The surface that this nanobody covers on the DsrE protein from Aquificota is formed by two helical stretches and the loops and strands beside them. It is largely polar, with glutamates in one stretch, an isoleucine and lysines in the other, and more lysines on the strands.

Target sequence: MKLLILMASNPYSADFNTMVKFAKAGIKRNDKVSIFFMANGTYCLNHDKVKELAEEGVKLYYCAHNAEERKINPPSYAESSSMYGLSKLIVEADKVINLS

Starting nanobody: QVQLVESGGGLVQPGGSLRLSCAASGFTFSSDRVLRMGWFRQAPGQGLEAVAAIRRRLGVTYYADSVKGRFTISRDNSKNTLYLQMNSLRAEDTAVYYCAAALRPGYTVWENFDYWGQGTLVTVSS

Here is the predicted structure of the unmutated complex.
Amino acid sequence: MKLLILMASNPYSADFNTMVKFAKAGIKRNDKVSIFFMANGTYCLNHDKVKELAEEGVKLYYCAHNAEERKINPPSYAESSSMYGLSKLIVEADKVINLS
Amino acid sequence: QVQLVESGGGLVQPGGSLRLSCAASGFTFSSDRVLRMGWFRQAPGQGLEAVAAIRRRLGVTYYADSVKGRFTISRDNSKNTLYLQMNSLRAEDTAVYYCAAALRPGYTVWENFDYWGQGTLVTVSS
């Protein structure tokens, strides 16, 4: 199953812990898990727990424009994308979870 | 230099049990570098089949449908050793069994294994 998580909330939000829990549940099911960070979610990119998810094989994407606006130095384990790139991921996903 | 050495293979009757061991050197299974460990097998005239895997950080185990309920993957960090307990063995389990380690992420648990042992032969026959 392809699971896509949309993350627009900052790392101090309750959504951050929810994101981590949904991603880990997908990992345990051996799902193909992806997370797309946008808006204030781009502040999550450099968090240690996000790096750990990448090490488990979660594919991490972010809106390049949103990260640039926030002066975020994107990590090497996340792939630069766009809102157009997001639309392609949504079409391919079996399940989409929106956290905002 | 990373090395994985399997042992414990042999001849066993159907319904029997075997325990395979995989001793690692050049790294430890508890190292932050190791992401997953697994067992794969190759039966005569067939391709490589994934058997079992464990994620180091999460400790979650995975099994092929053909072995669920019969095989158990485990590890002993103090001995730097990975195990495969094989119960209720069938003729179809006859294969060379390989231990493997993944130091790179995979989109699924079965992908991107970097290091492989030489294999140990398991023969299940009357």

Residues are numbered sequentially along each chain, not by an antibody scheme. The binder's CDR2 loop lies against target Ile27, Lys28 and Asn30 and the acidic group of Glu52, Glu55 and Glu56. Its CDR3 loop also meets target Asn30 and Glu55, and reaches the strand residues Lys32, Val33, Ser34 and Lys59.

All structures and effects here come from comparing computed models of the complex, and none is measured. Every swap is made in the binder, and each mutant is built on and judged against the current lead, the best design up to that point.

## Mutant 1: Leu35 and Val109

The first mutant combines Leu35 to Tyr in CDR1 with Val109 to Tyr in CDR3. Leu35 only grazes target Glu55, while Val109 rests against target Asn30 and hydrogen-bonds to it through the backbone. The predicted effect is strongly negative. No reliable binding arrangement emerges, perhaps because one or both rings are too bulky.

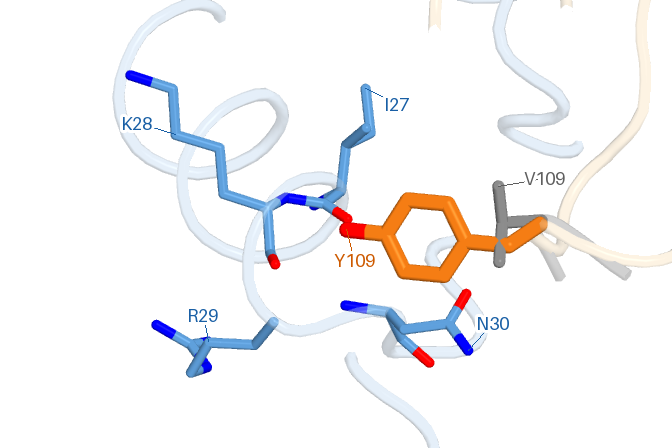
Val109 to Tyr, overlaid on the earlier pose, with the old side chain in gray, the new one in orange and target Ile27, Lys28, Arg29 and Asn30 in blue. These views use one predicted model apiece and draw its polar contacts as dashes; a bond that most other predictions lack is treated as absent in the text.

## Mutant 2: Leu58

Leu58 to Phe enlarges a CDR2 side chain that sits against target Ile27 and Glu56. This too has a large negative predicted effect, and the binder cannot be placed with confidence. Since both residues are hydrophobic, the difficulty may lie in fitting a rigid ring where a branched chain sat.

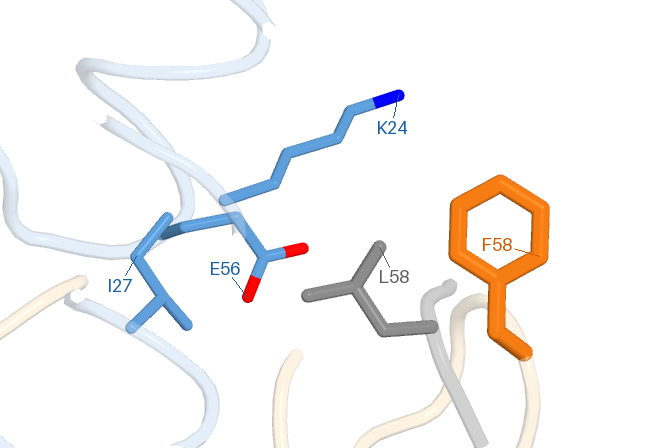
Leu58 to Phe, overlaid on the earlier pose beside target Lys24, Ile27 and Glu56.

## Mutant 3: Leu58 again

Leu58 to Asp puts a short acid at the same contact with target Ile27 and Glu56. The predicted effect is sharply negative, leaving the pose uncertain. Aspartate would offer the isoleucine little nonpolar surface and could repel the glutamate. Taken with phenylalanine, it suggests that both shape and hydrophobicity matter here.

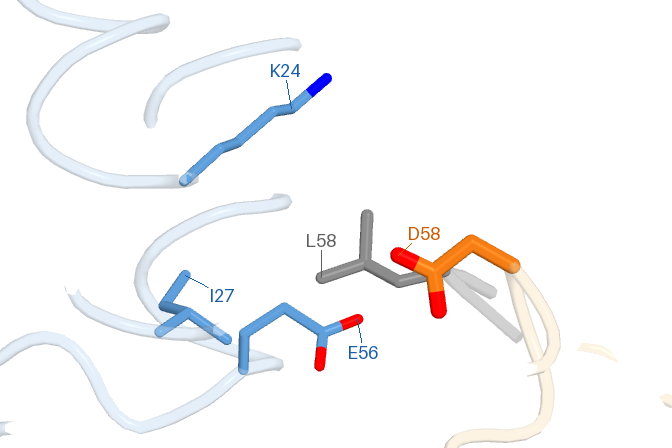
Leu58 to Asp, set on the earlier pose with target Lys24, Ile27 and Glu56.

## Mutant 4: Gly106 and Thr108

Two CDR3 swaps come together, Gly106 to Lys and Thr108 to Val. The glycine lightly brushes target Glu56 and Gly57, and the threonine leans on target Lys32. Their joint predicted effect is strongly negative, with no dependable pose. Crowding at position 106 and loss of the threonine hydroxyl are both plausible causes.

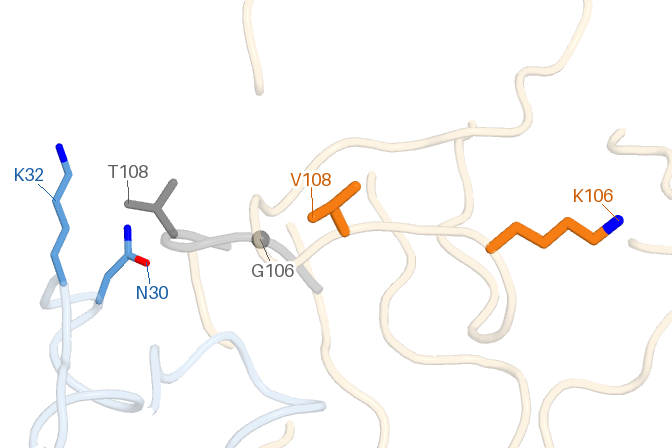
Gly106 to Lys and Thr108 to Val, overlaid on the earlier pose near target Asn30 and Lys32.

## Mutant 5: Thr108

Thr108 to Ser keeps the hydroxyl but removes a methyl group from the residue touching target Lys32. Small as the swap is, its predicted effect is large and negative. The complex is no longer well defined, which suggests that the methyl supports either the lysine contact or the shape of the loop.

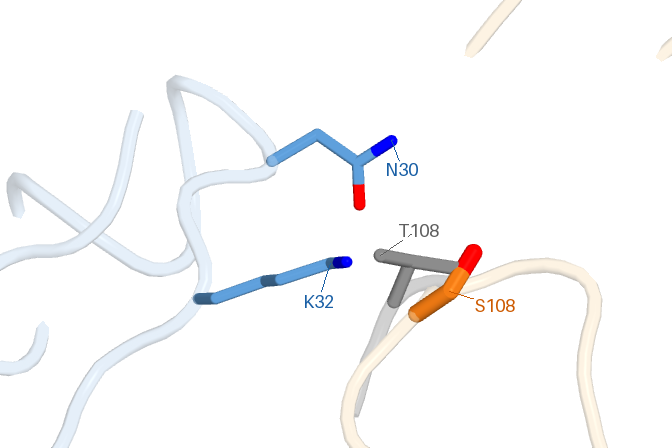
Thr108 to Ser, placed on the earlier pose beside target Asn30 and Lys32.

## Mutant 6: Met37 and Gly59

Met37 to Ile in CDR1 is paired with Gly59 to Asp in CDR2. Neither original residue has a lasting contact with the target. The predicted effect is strongly positive, and this mutant becomes the current lead, carrying both swaps forward.

The new residues make no steady contact either, so direct interactions do not explain the gain. A branched isoleucine or the replacement of a flexible glycine might steady the loops, but neither swap can be credited alone.

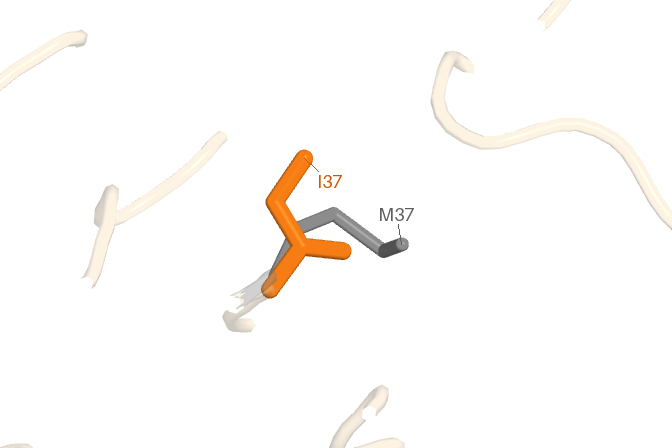
Met37 to Ile, with no target residue near enough to be drawn.

## Mutant 7: Arg57

In the current lead, Arg57 of CDR2 forms a salt bridge with target Glu55. Swapping Arg57 to Ile has a strongly negative predicted effect. The isoleucine settles against target Glu56, but the bridge is gone, and a nonpolar contact is probably a poor substitute on so acidic a patch.

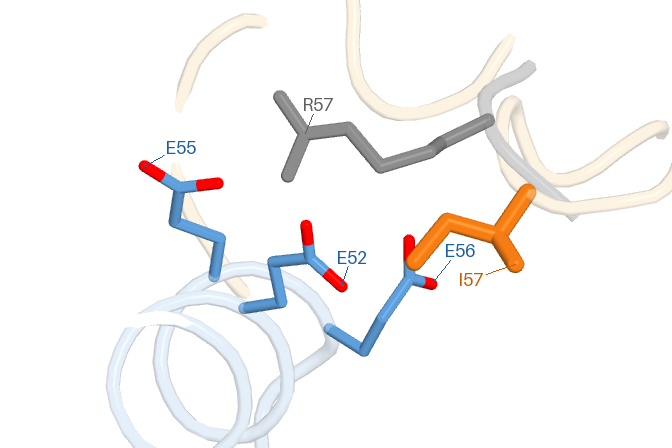
Arg57 to Ile beside target Glu52, Glu55 and Glu56.

## Mutant 8: Thr108 and Val109

Thr108 to Ser and Val109 to Ile alter neighbours that touch target Lys32 and Asn30, respectively. The predicted effect is negative by a wide margin. Ser108 has no stable contact with the target, while Ile109 still touches Asn30 but lacks the backbone hydrogen bond. Serine is the likelier cause, given its effect alone in the starting design.

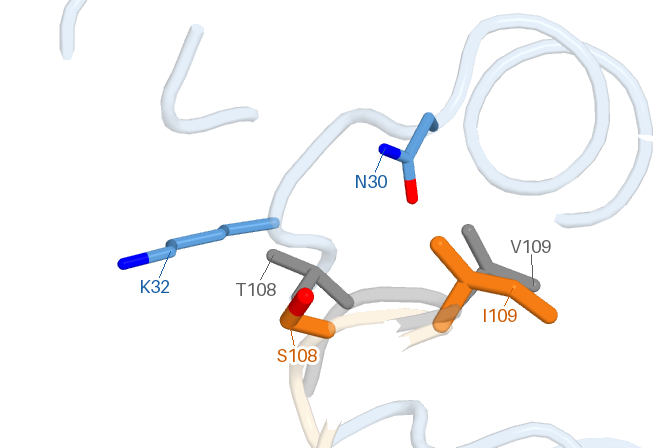
Val109 to Ile and Thr108 to Ser with target Asn30 and Lys32.

## Mutant 9: Arg55 and Arg57

Arg55 to Thr and Arg57 to Gly replace two charged residues in CDR2. Arg55 lies along target Ile27 and holds Glu56 by both a salt bridge and a hydrogen bond to its backbone, while Arg57 pairs with target Glu55. A large negative predicted effect follows, and the binder's placement becomes unreliable. The likely reason is the loss of charge pairing with the acidic helix.

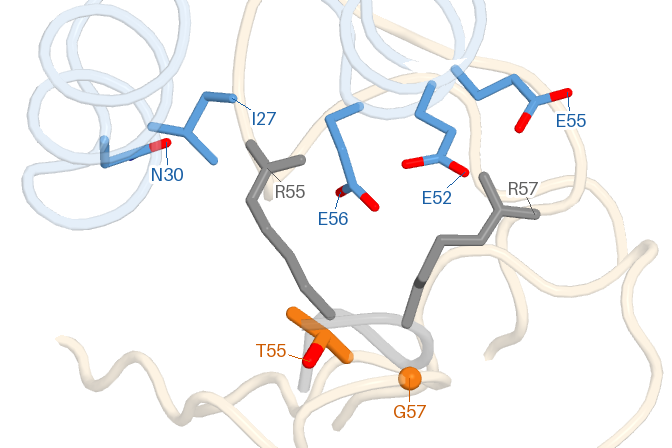
Arg55 to Thr and Arg57 to Gly, overlaid on the earlier pose with target Ile27, Asn30, Glu52, Glu55 and Glu56.

## Mutant 10: Leu35 and Gly106

Leu35 to Tyr and Gly106 to Tyr add rings at two marginal contacts, the leucine's with target Glu55 and the glycine's with target Glu56 and Gly57. The predicted effect is heavily negative. No trustworthy pose results, possibly because even these lightly touching positions have little spare room.

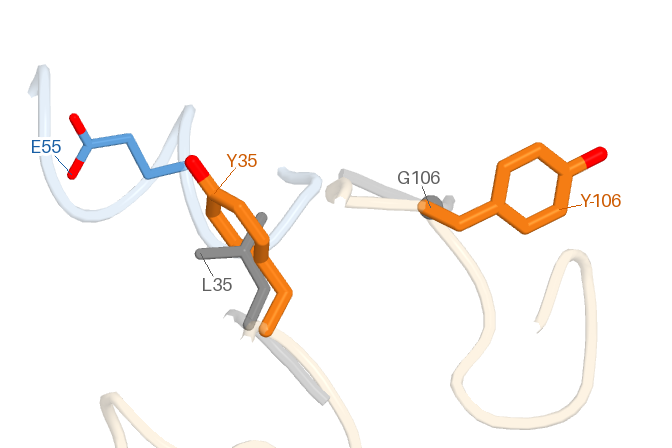
Gly106 to Tyr and Leu35 to Tyr near target Glu55.

## Mutant 11: Leu35 and Arg57

Leu35 to Asn and Arg57 to Leu both concern target Glu55, which the original leucine skims and the arginine engages by charge. Together they have a strongly negative predicted effect and leave the docking uncertain. Losing the salt bridge may be enough to account for this, although the asparagine could contribute.

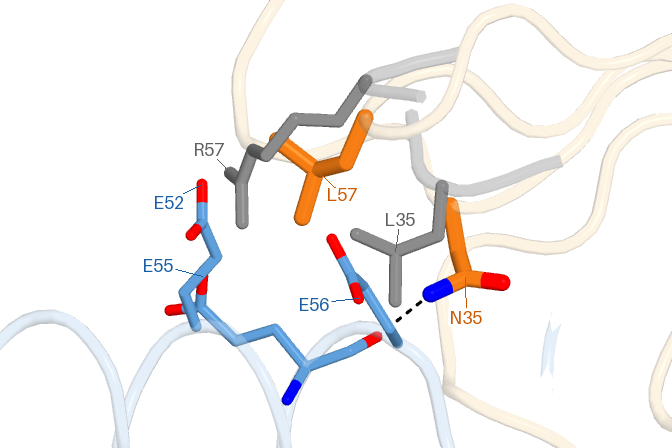
Arg57 to Leu and Leu35 to Asn with target Glu52, Glu55 and Glu56.

## Mutant 12: Pro105 and Val109

Pro105 to His replaces a CDR3 residue lying against target Glu55, and Val109 to Asn replaces one that touches and hydrogen-bonds to target Asn30. The predicted effect is again large and negative. Without a credible pose the cause is unclear, but both swaps exchange compact nonpolar groups for polar ones, which may disturb the loop's fit.

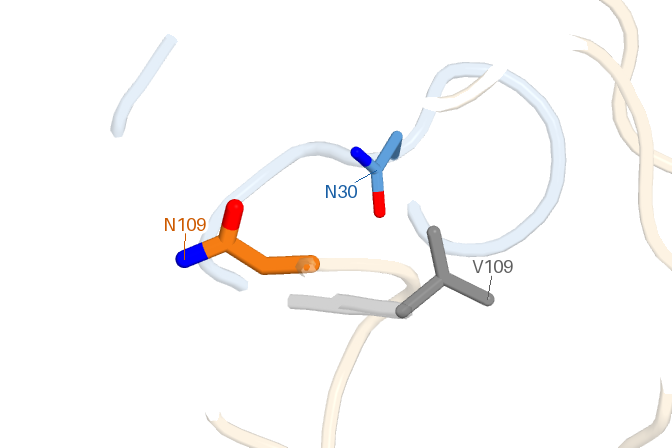
Val109 to Asn beside target Asn30.

## Mutant 13: Arg57 again

Arg57 to Lys offers target Glu55 a different basic partner in place of the arginine. The predicted effect is about neutral, and the current lead keeps arginine. Lysine preserves the salt bridge, so the contrast with isoleucine points to positive charge as the main requirement here.

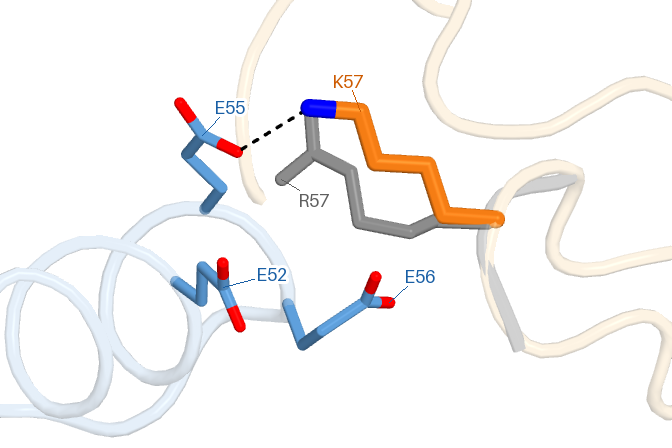
Arg57 to Lys beside target Glu52, Glu55 and Glu56.

## Mutant 14: Val60 and Val109

Val60 to Leu in CDR2 and Val109 to Ile each add one carbon, at contacts with target Lys28 and Asn30 respectively. The predicted effect is negligible, and neither swap is kept. Both contacts persist, including the backbone hydrogen bond to Asn30. Modest aliphatic growth seems tolerated, which strengthens the suspicion that serine drives the loss in mutant 8.

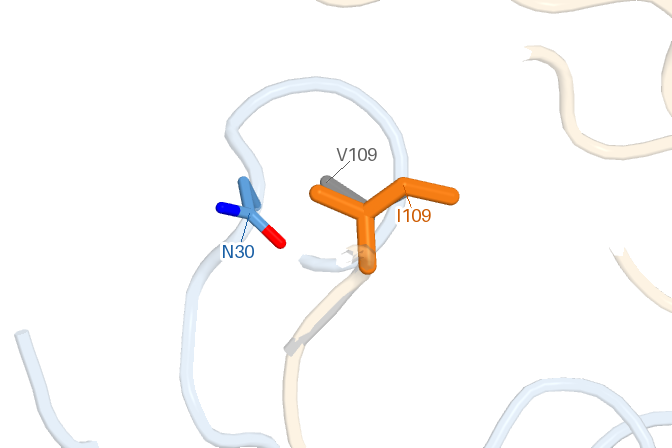
Val109 to Ile next to target Asn30.

## Mutant 15: Gly106

Gly106 to His adds a side chain where the binder just reaches target Glu56 and Gly57. The predicted effect is negative. Histidine touches those residues just as faintly, but elsewhere binder Tyr62 loses target Asn30, and binder Tyr107 loses its contact with Val33 and its hydrogen bond to Ser34. The added bulk appears to shift the wider interface, which would also fit the mutants carrying lysine or tyrosine here.

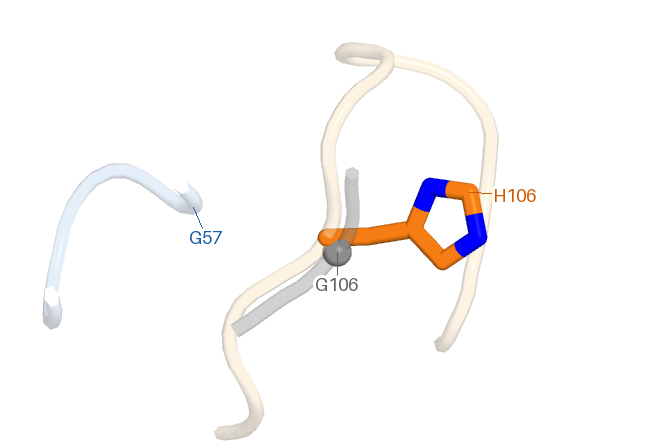
Gly106 to His near target Gly57.

## Mutant 16: Pro105 and Trp110

Pro105 to Arg is combined with Trp110 to Gln in CDR3. The proline rests on target Glu55, whereas the tryptophan makes only glancing contact with target Asn30. The pair has a strongly negative predicted effect, and no convincing pose is found. Any attraction between arginine and the glutamate may be outweighed by a change in loop shape.

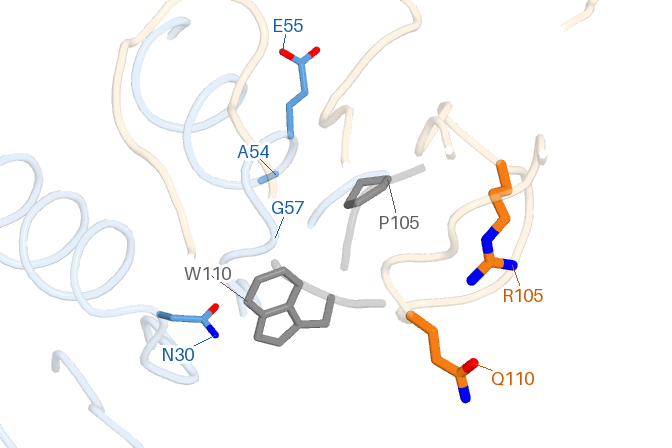
Pro105 to Arg and Trp110 to Gln, set on the earlier pose with target Asn30, Ala54, Glu55 and Gly57.

## Mutant 17: Pro105

Pro105 to Gln changes only the proline that sits against target Glu55. Even alone, the swap has a large negative predicted effect, with the binder's position left in doubt. Proline restricts the backbone, and losing that restraint could explain all three mutants that replace it.

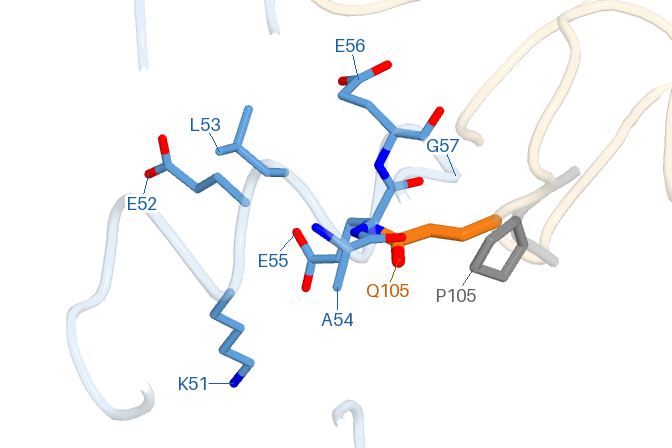
Pro105 to Gln, overlaid on the earlier pose along target residues Lys51 to Gly57.

## Mutant 18: Tyr62

Tyr62 to Glu replaces a CDR2 residue that hydrogen-bonds to the backbone of target Ile27 and lies across Lys28 and Asn30. The predicted effect is strongly negative, and the pose cannot be trusted. Despite the nearby lysine, glutamate probably cannot stand in for a broad ring tipped with a hydrogen-bond donor.

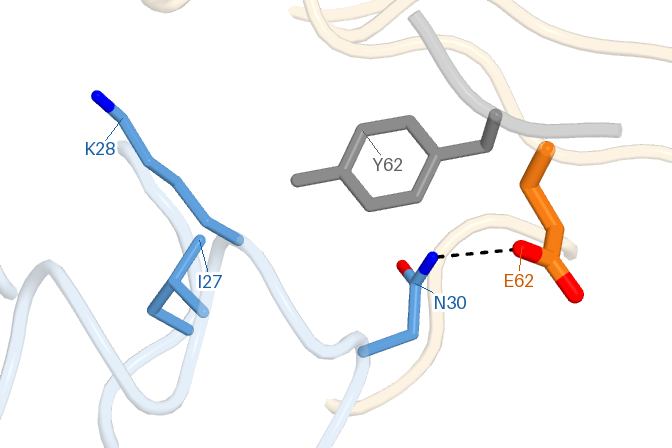
Tyr62 to Glu with target Ile27, Lys28 and Asn30.

## Mutant 19: Tyr107

Tyr107 to Trp enlarges the CDR3 ring that covers target Lys32, Val33 and Lys59 and hydrogen-bonds to Ser34. The predicted effect is positive, and the mutant becomes the current lead.

Tryptophan keeps the three packing partners, reaches target Lys2 as well, and trades the Ser34 bond for one to the backbone of Val33. Its broader ring probably suits the long aliphatic stems of the lysines, while the indole NH can donate to a backbone carbonyl.

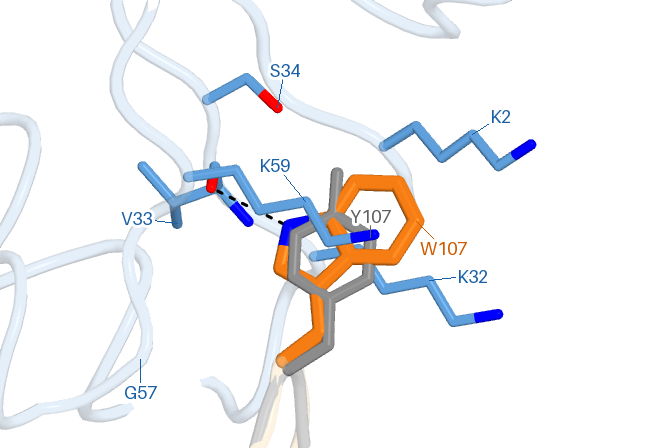
Tyr107 to Trp among target Lys2, Lys32, Val33, Ser34, Gly57 and Lys59.

## What the target favors

The best design overall carries Met37 to Ile, Gly59 to Asp and Tyr107 to Trp. Its modelled interface is confident, and the predicted effect relative to the start is strongly positive.

Final sequence: QVQLVESGGGLVQPGGSLRLSCAASGFTFSSDRVLRIGWFRQAPGQGLEAVAAIRRRLDVTYYADSVKGRFTISRDNSKNTLYLQMNSLRAEDTAVYYCAAALRPGWTVWENFDYWGQGTLVTVSS

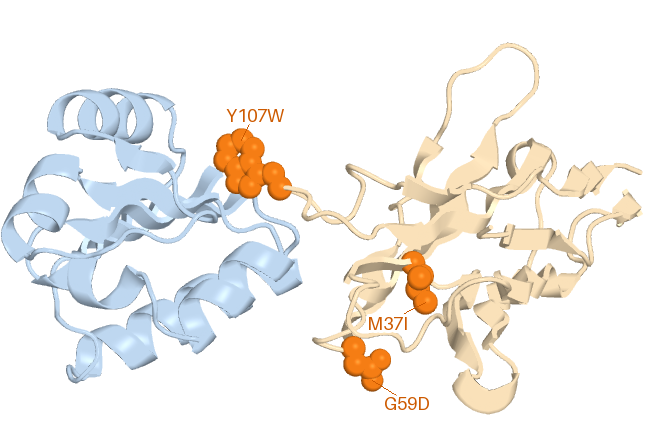
The whole final complex, with the target in pale blue, the binder in pale orange and the side chains that differ from the start as orange spheres.

In the binder's CDR2, the predictions favor positive charge facing target Glu55 and Glu56: arginine or lysine at 57, and probably arginine at 55, which is changed only in a pair. Beside these they favor leucine at 58, valine or leucine at 60 against target Lys28, and tyrosine at 62 to reach the backbone of target Ile27.

In CDR3, they favor tryptophan at 107 on the target's lysine-rich strands, flanked by Pro105, Gly106 and Thr108, with valine or isoleucine at 109 against target Asn30. Binder Ile37 and Asp59 are best kept together, although neither makes steady contact with the target.

The predictions argue against removing the salt bridges, placing acids at binder positions 58 or 62, putting a ring at 58, adding bulk at 106, replacing Pro105 or trimming Thr108.